# Fitting a minibinder to an Rv3235 family protein

Let's begin with a tryptophan. It sits on a strand of our target, an Rv3235 family protein from Sciscionella, its broad ring surrounded by small alanines and glycines.

Here is the target: MFAIPRPRPRPRRLLAEAPDGEPETGRLGVADPPGADGPGVPAAVRPLDRRFPGQRTLAALLRALLEVLDGRRPLGALGNRAFDGLLAPAVTAGITNRIRTRGFSAERMLTGLAFAMTHRANALEIWGSAREPGSGRTVALAARVELCGDHLPWWCTAFTVLD

And here is the starting minibinder, 86 residues long: MKKVKTFLEAFEALENGEEAVSMKVKTIDGKEIEIHIVFDKKTKEVYAIDAETGEIYSIEEKLKKGFYGAEENSDEEYPPQVVIIF

A model of the two together, with the target as the first chain:
């Protein structure tokens, strides 16, 4: 597993990933709150509360979690500055247990995601797909992001991959 | 068949041994439909079946149709989903 993109000390935001010197495609998510007007954005669902992450941030989060699962990011990255506390302990524990009991997955590239705000407007339910280039198989995944109180605008409280 | 409310619940149930689950979702045009999500543990394939028509979709086709889970006990419609294909 190389997947270590060049750990960079900053910025502090988990999903900036800019310090990773990463791949050329903008790994950094920037939500476009007024997004209904752009052709590059689907006719949109957007979060009502500005504390929610935007679509690019959600994509970056999911890619980073997939990269931990397939060994391109070290398991220790779950607790370090790259995620900056944005993972609830249950998510970290579940990923760790999954890797310890089943080993690393095949490489998986995120191919799509969708999300919707829950009834109480305090969370996003997220689901998506990733592709394994080696087998051509599509893998389903789901996650949940909740608004936080004091120290963070939001955090990921659930993540699962169906494999 | 176990009934679930979100894709998170669906995928967790399928991982835990359920062969299929039932879920109500809303399409991007606001229509509520019932789907059955199936995971074949031998092939590792997951797909959805429209419970009314029997039409079968891959997960990527579901994303293109804009399905998302509906929360029970709410008259308020969720905002439409954002669907992104990379």

That tryptophan is W127. The binder lays two helices over it and the neighboring strands, runs a long loop past target H119, and pairs its last strand with the target around L113. Every structure and binding effect we discuss is computed rather than measured. Each variant mutates the current lead, our best binder so far.

## 1. Positions 28 and 82

We change I to L at position 28, a loop site off the interface, and V to Y at position 82, where the last strand rests on target F115. Once this variant is considered, binding is expected to increase over the starting design, so it becomes the current lead.

L28 stays uninvolved, while Y82 reaches target V30 and A114. The binder shifts, and its Q81 pairs backbones with target F115. The larger ring is the likelier contributor, though neither mutation is tested alone.

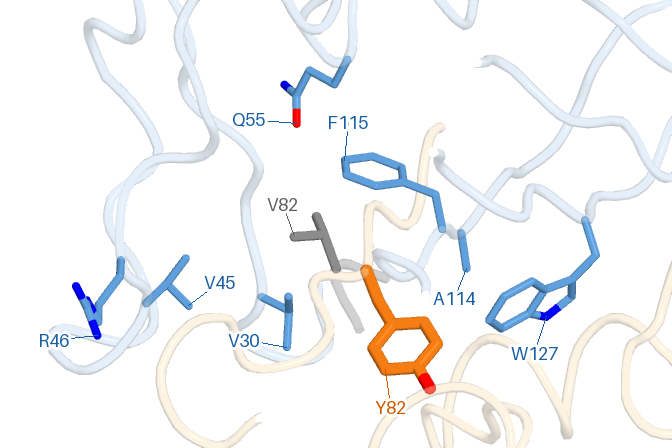
V to Y at position 82, old side chain gray and new orange, with target residues including V30, A114 and F115 in blue. Here and below, any dashes link polar atoms that lie close in one sampled model; the discussion ignores those that don't recur across predictions.

## 2. Positions 72 and 74

In the long loop, we change E to D at position 72 and S to G at position 74. E72 shares a backbone hydrogen bond with target H119; S74 has no lasting partner. According to the prediction, this variant binds far worse than the current lead.

Neither new residue engages the target, and the first helix loses contacts with target T160 and D163. Perhaps a shorter side chain and a flexible glycine unsettle the loop, and the whole binder with it.

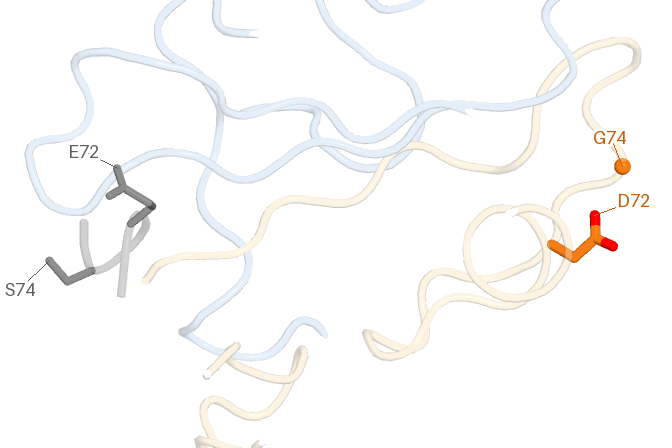
E to D at position 72 and S to G at position 74, with the old binder laid onto the new pose and no target residue near enough to draw.

## 3. Positions 11, 15 and 77

Now take F to W at position 11, E to D at position 15 and E to L at position 77. In the first helix, F11 covers target A140, L141, A142 and L162, while E15 forms salt bridges with target R98 and R102 and a hydrogen bond to the D163 backbone. E77, in the loop, grazes target R46. What these mutations produce is weaker predicted binding.

W11 adds contacts, and L77 makes none. D15 keeps the salt bridges but loses the hydrogen bond, leaving its charge near acidic target D163. Repulsion there, or the tryptophan's bulk, may be responsible.

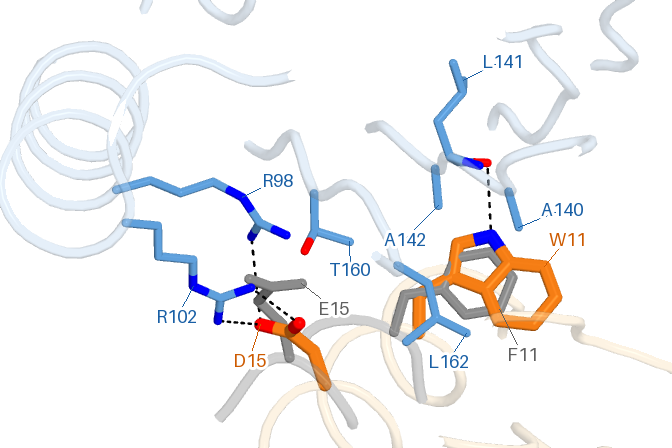
F to W at position 11 and E to D at position 15, with target R98, R102, A140 to A142 and L162.

## 4. Positions 39, 78 and 81

Next come F to Y at position 39, Y to I at position 78 and Q to P at position 81. Strand residue F39 meets target L162 and D163. In the loop, Y78 touches target M117, and Q81 meets target L48 and F115. With these in place, modelled binding is weaker than for the current lead.

Y39 keeps only target L162, I78 disengages, and P81 loses the backbone bond to target F115. Proline is rigid and lacks an amide hydrogen, so it plausibly suits this approach to a strand poorly.

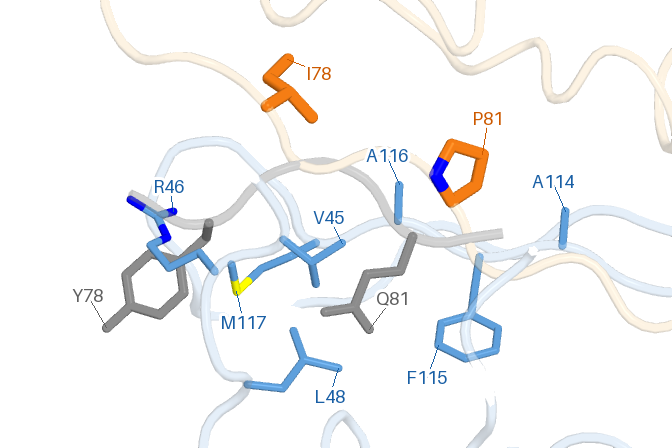
Q to P at position 81 and Y to I at position 78, with target L48 and A114 to M117.

## 5. Positions 67, 72 and 84

Consider F to Y at position 67, E to L at position 72 and I to A at position 84. Loop residue F67 brushes target W127, E72 bonds to target H119, and strand residue I84 skims target R27 and L113. For this variant, binding is expected to decrease sharply.

The binder docks differently, with Y67 and L72 unengaged and A84 displaced toward target F115 and M117. We cannot tell which mutation drives the move.

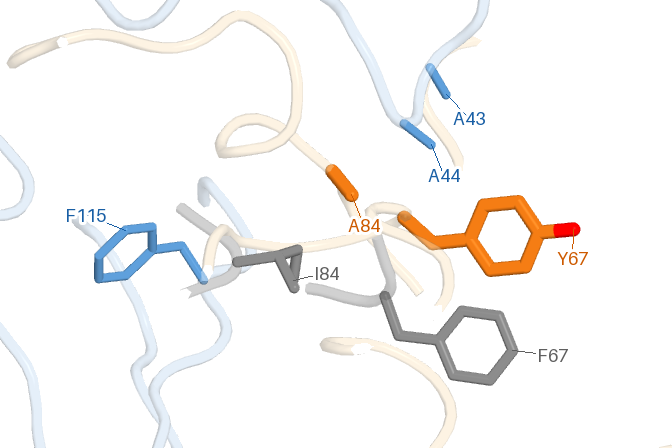
I to A at position 84 and F to Y at position 67, with the old binder laid onto the new pose beside target A43, A44 and F115.

## 6. Positions 15, 20, 77 and 84

Here we change E to N at position 15, A to V at position 20, E to S at position 77 and I to V at position 84. Recall that E15 pairs with target R98 and R102. A20 lies on a strand off the interface, while E77 and I84 touch the target only lightly. The prediction has this variant binding better, and all four mutations carry forward.

N15 gives up the salt bridges, hydrogen bonds to the target backbone at V161 and D163, and leans on L162 between them. The S77 backbone bonds to target R46, V84 skims target L113, and V20 stays clear. A neutral amide may suit the target's acidic end, although the credit cannot be divided.

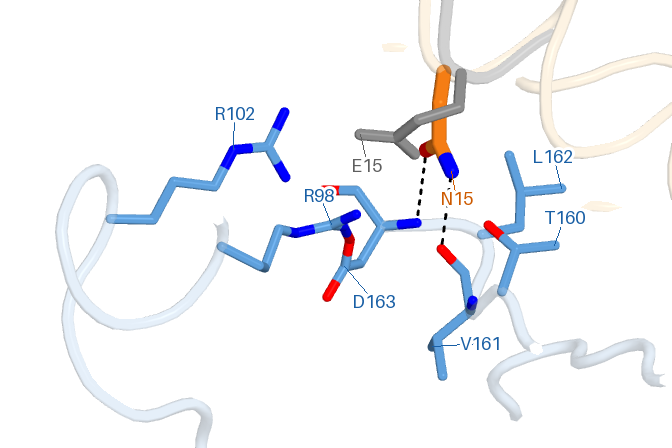
E to N at position 15, with target R98, R102 and T160 to D163.

## 7. Position 78

We change Y to F at position 78, where the loop's tyrosine rests against target M117 and A121. What this produces is essentially unaltered predicted binding, so the current lead stays.

F78 loses those contacts, while binder Y82 and V84 settle against target L48 and L113. The tyrosine's contacts seem dispensable.

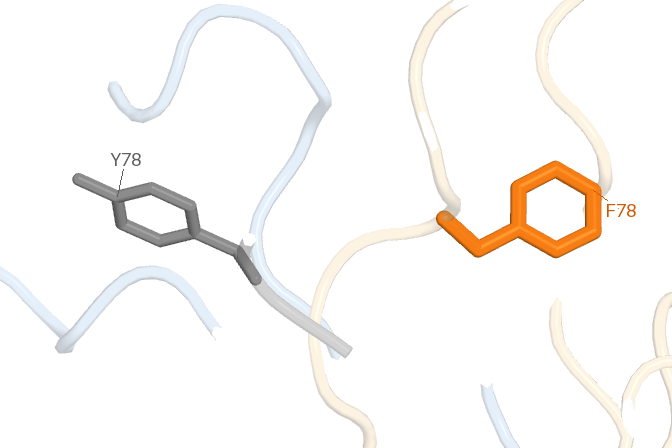
Y to F at position 78, with the old binder laid onto the new pose and no target residue near enough to draw.

## 8. Position 85

Now try I to H at position 85, on the last strand, where isoleucine lightly meets target A59, R63, T111 and G112. With histidine in place, computed binding is about the same, and we keep isoleucine.

H85 still grazes target T111 and G112, suggesting a peripheral, tolerant site. Notice that binder E72 loses its bond to target H119 at no apparent cost.

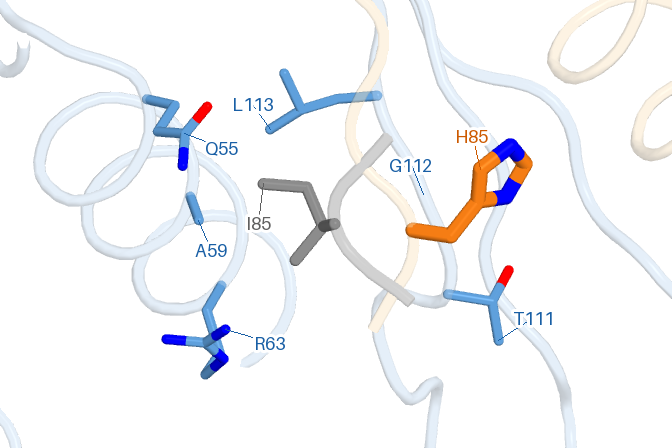
I to H at position 85, with target A59, R63, T111 and G112.

## 9. Positions 12, 78 and 85

We combine Y to F at position 78 and I to H at position 85 with E to K at position 12, where the first helix touches target T160. Once all three are considered, binding is expected to stay level, and none is retained.

K12 still meets target T160, F78 brushes target H119, and H85 remains marginal. Even a charge reversal appears acceptable here.

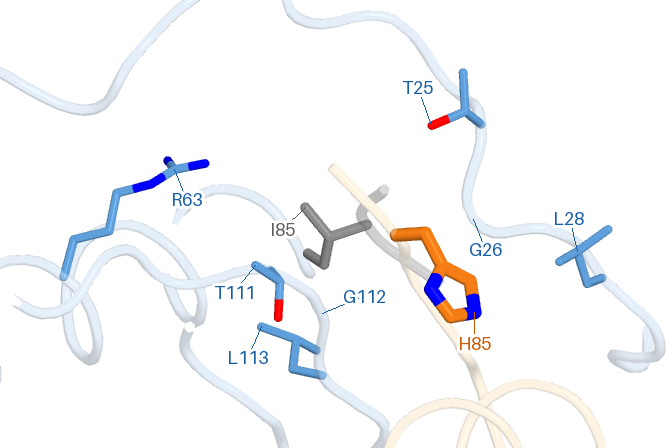
I to H at position 85, with target T25, L28, R63 and T111 to L113.

## 10. Position 12

What about E to K at position 12 alone, beside target T160? According to the prediction, it binds no differently from the current lead, which stands.

Lysine preserves the contact. Both side chains have a hydrocarbon stem, which probably matters more here than the charged tip.

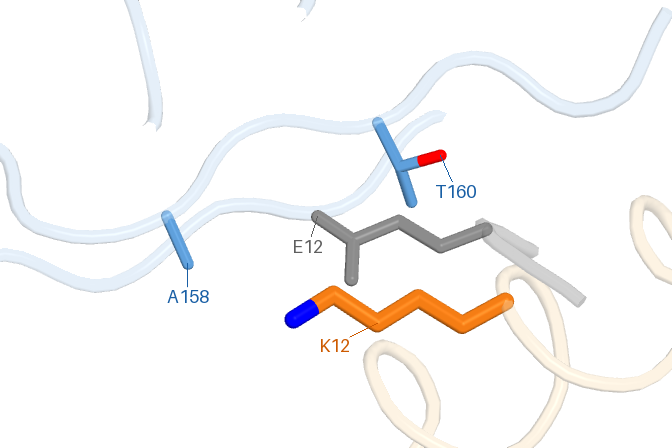
E to K at position 12, with target A158 and T160.

## 11. Positions 60, 72 and 73

We change E to S at position 60, E to S at position 72 and N to R at position 73. E60, on the second helix, forms a salt bridge with target R131. E72 bonds to target H119, and N73 grazes target M117 and T118. What this produces is far weaker predicted binding.

The binder can no longer be placed reliably, so we have no new contacts to read. Removing two acids and adding an arginine may be unfavorable against this arginine-rich target.

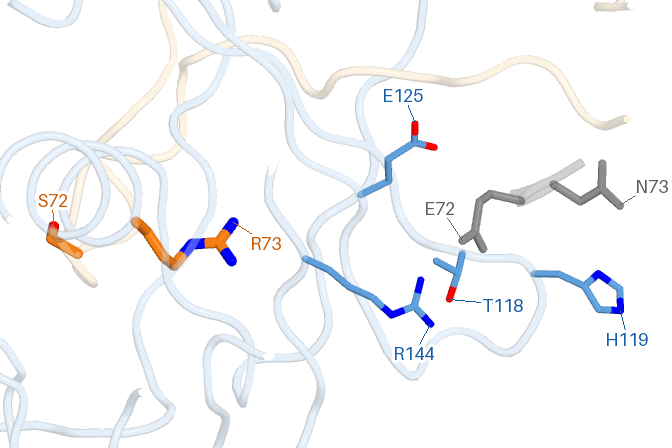
N to R at position 73 and E to S at position 72, with the variant laid onto the earlier pose beside target T118, H119, E125 and R144.

## 12. Position 23

Take M to F at position 23, a first-strand residue with no persistent target contact. With phenylalanine in place, modelled binding is much weaker than for the current lead.

F23 doesn't engage the target either, yet the binder sits quite differently. The contacts don't explain this; possibly the rigid ring disturbs the binder's own fold.

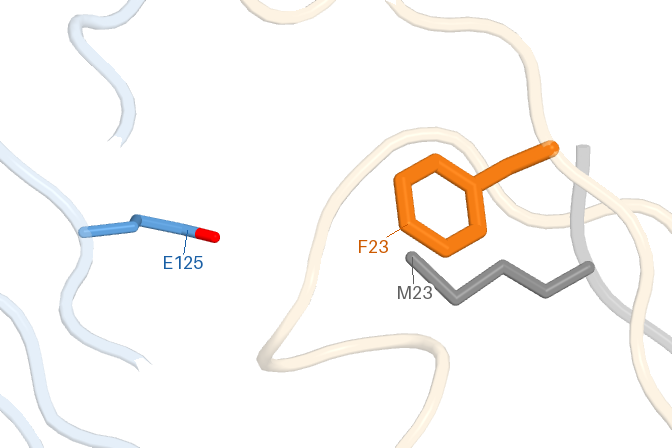
M to F at position 23, with target E125.

## 13. Position 8

In the first helix, we change L to E at position 8, where leucine lies against target A142, A158 and T160. For this variant, binding is expected to fall far below that of the current lead.

The binder adopts another orientation, and E8 retains only target A158. Burying a charge against this mostly nonpolar patch probably costs too much.

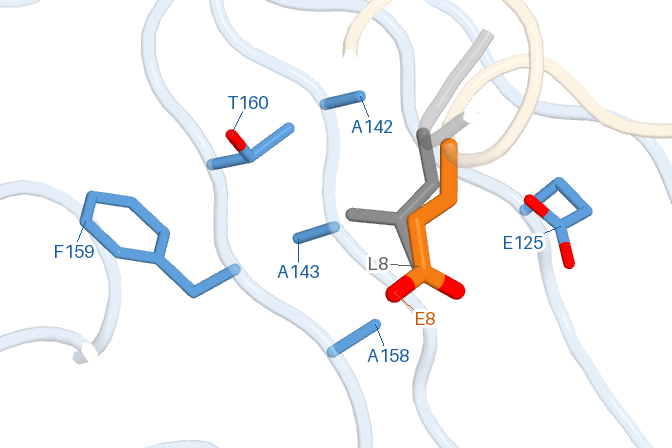
L to E at position 8, with target E125, A142, A158 and T160.

## 14. Positions 78 and 85

We pair Y to F at position 78, beside target M117 and A121, with I to H at position 85, near target T111 and G112. The prediction has this variant binding much like the current lead, which we keep.

F78 lets go and H85 touches lightly, as each does alone. Neither site seems to contribute much.

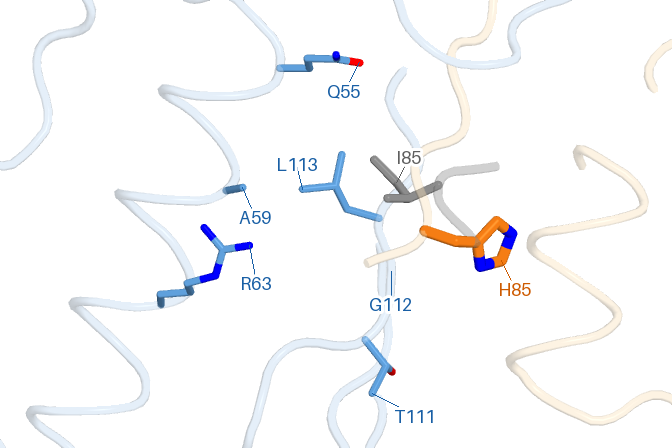
I to H at position 85, with target Q55, A59, R63 and T111 to L113.

## 15. Position 74

Next is S to A at position 74, where the loop now brushes target H119. What this produces is unchanged computed binding, so serine stays.

A74 has no partner, and binder E72 again releases target H119. The serine hydroxyl appears unnecessary, so its removal alone is unlikely to explain variant 2.

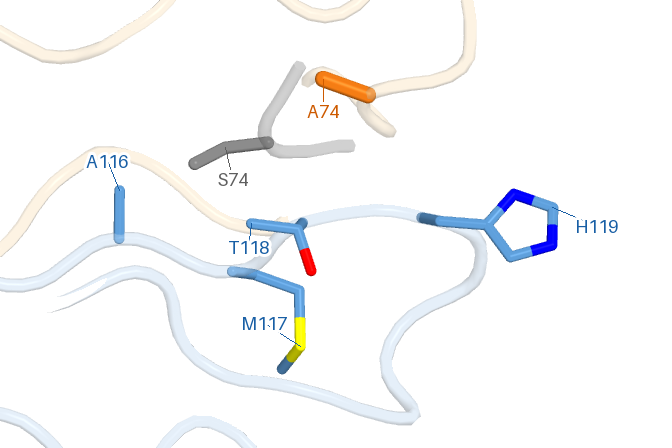
S to A at position 74, with target A116 to H119.

## 16. Position 62

We change K to M at position 62, where the second helix rests on target W127. With methionine in place, predicted binding is stronger, and this becomes the current lead.

M62 meets the same ring, while binder E60 gains a hydrogen bond to target T138 and binder Q81 reaches target A116. An uncharged, nonpolar side chain is probably easier to bury beside the tryptophan.

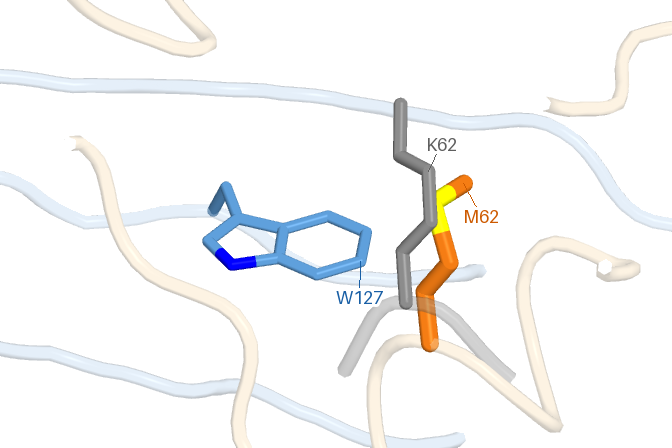
K to M at position 62, with target W127.

## 17. Positions 63, 71 and 78

Consider L to V at position 63, E to A at position 71 and Y to F at position 78. From the second helix, L63 spans target G112 to A114 and W127 to S129; both loop residues are currently unengaged. Once these are considered, binding is expected to stay level, and the current lead remains.

V63 loses target A114 and S129, A71 stays free, and F78 grazes target R46 and H119. Binder I59 picks up target S129, which may compensate for the shorter valine.

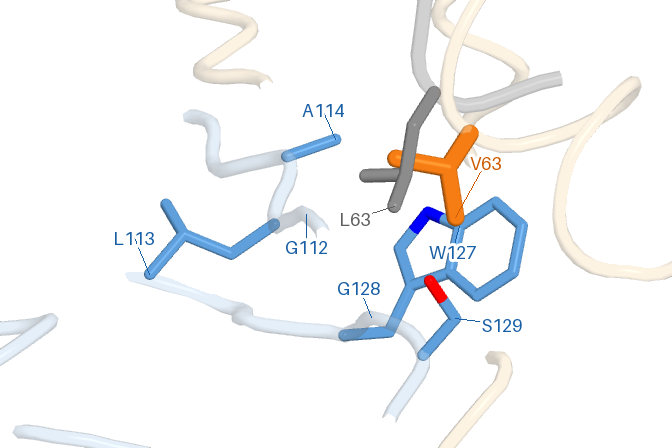
L to V at position 63, with target G112 to A114 and W127 to S129.

## 18. Positions 47, 62 and 81

We change Y to K at position 47, M to V at position 62 and Q to V at position 81. Strand residue Y47 is off the interface, M62 touches target W127, and Q81 touches target A116. According to the prediction, this variant binds better, and we keep all three.

K47 stays clear. V62 only brushes target W127, but V81 and binder Y68 now lie against it. Rearranged nonpolar cover for the ring is a plausible reason, though no mutation is isolated.

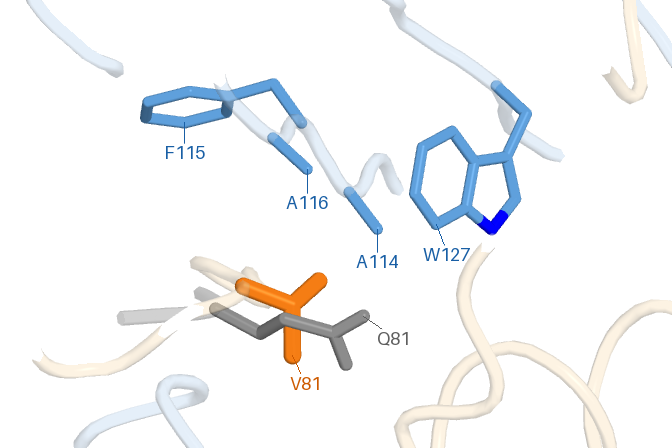
Q to V at position 81, with target A114, F115, A116 and W127.

## What this target wants

Variant 18 is the best overall, predicted to bind far better than the start, with a confidently modelled interface. It accumulates the changes from variants 1, 6, 16 and 18, position 62 ending as valine.

Its sequence is: MKKVKTFLEAFEALNNGEEVVSMKVKTLDGKEIEIHIVFDKKTKEVKAIDAETGEIYSIEEVLKKGFYGAEENSDESYPPVYVVIF

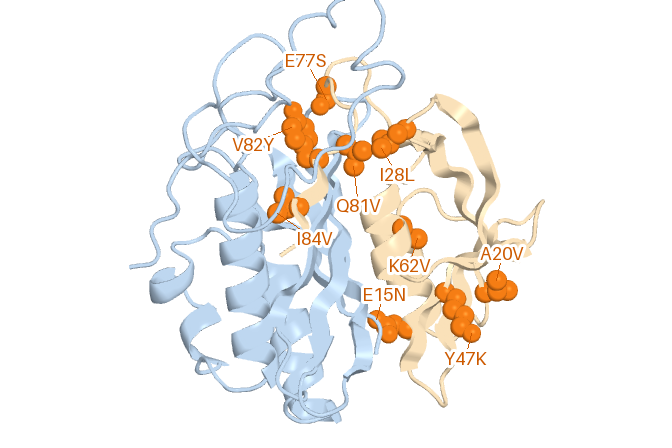
The final complex, target pale blue and binder pale orange, with side chains that differ from the start as orange spheres.

The predictions favor nonpolar cover for the target's strands. Binder L8 and F11 occupy the patch around target A142, while binder L14, F39 and V46 gather on target L162. Binder F7, L63, Y68 and V81 surround target W127, with an uncharged residue preferred at position 62. Binder Y82, V84 and F86 pair backbones with target F115, L113 and T111.

At the rim, they favor designs with a neutral amide at binder position 15 and glutamates at 60 and 72, though that evidence comes from combined mutations. Binder positions 12, 74, 78 and 85 tolerate the single substitutions tried.

They argue against an acid at binder position 8 and phenylalanine at 23 and, less certainly, against aspartate at 15, glycine at 74 and proline at 81.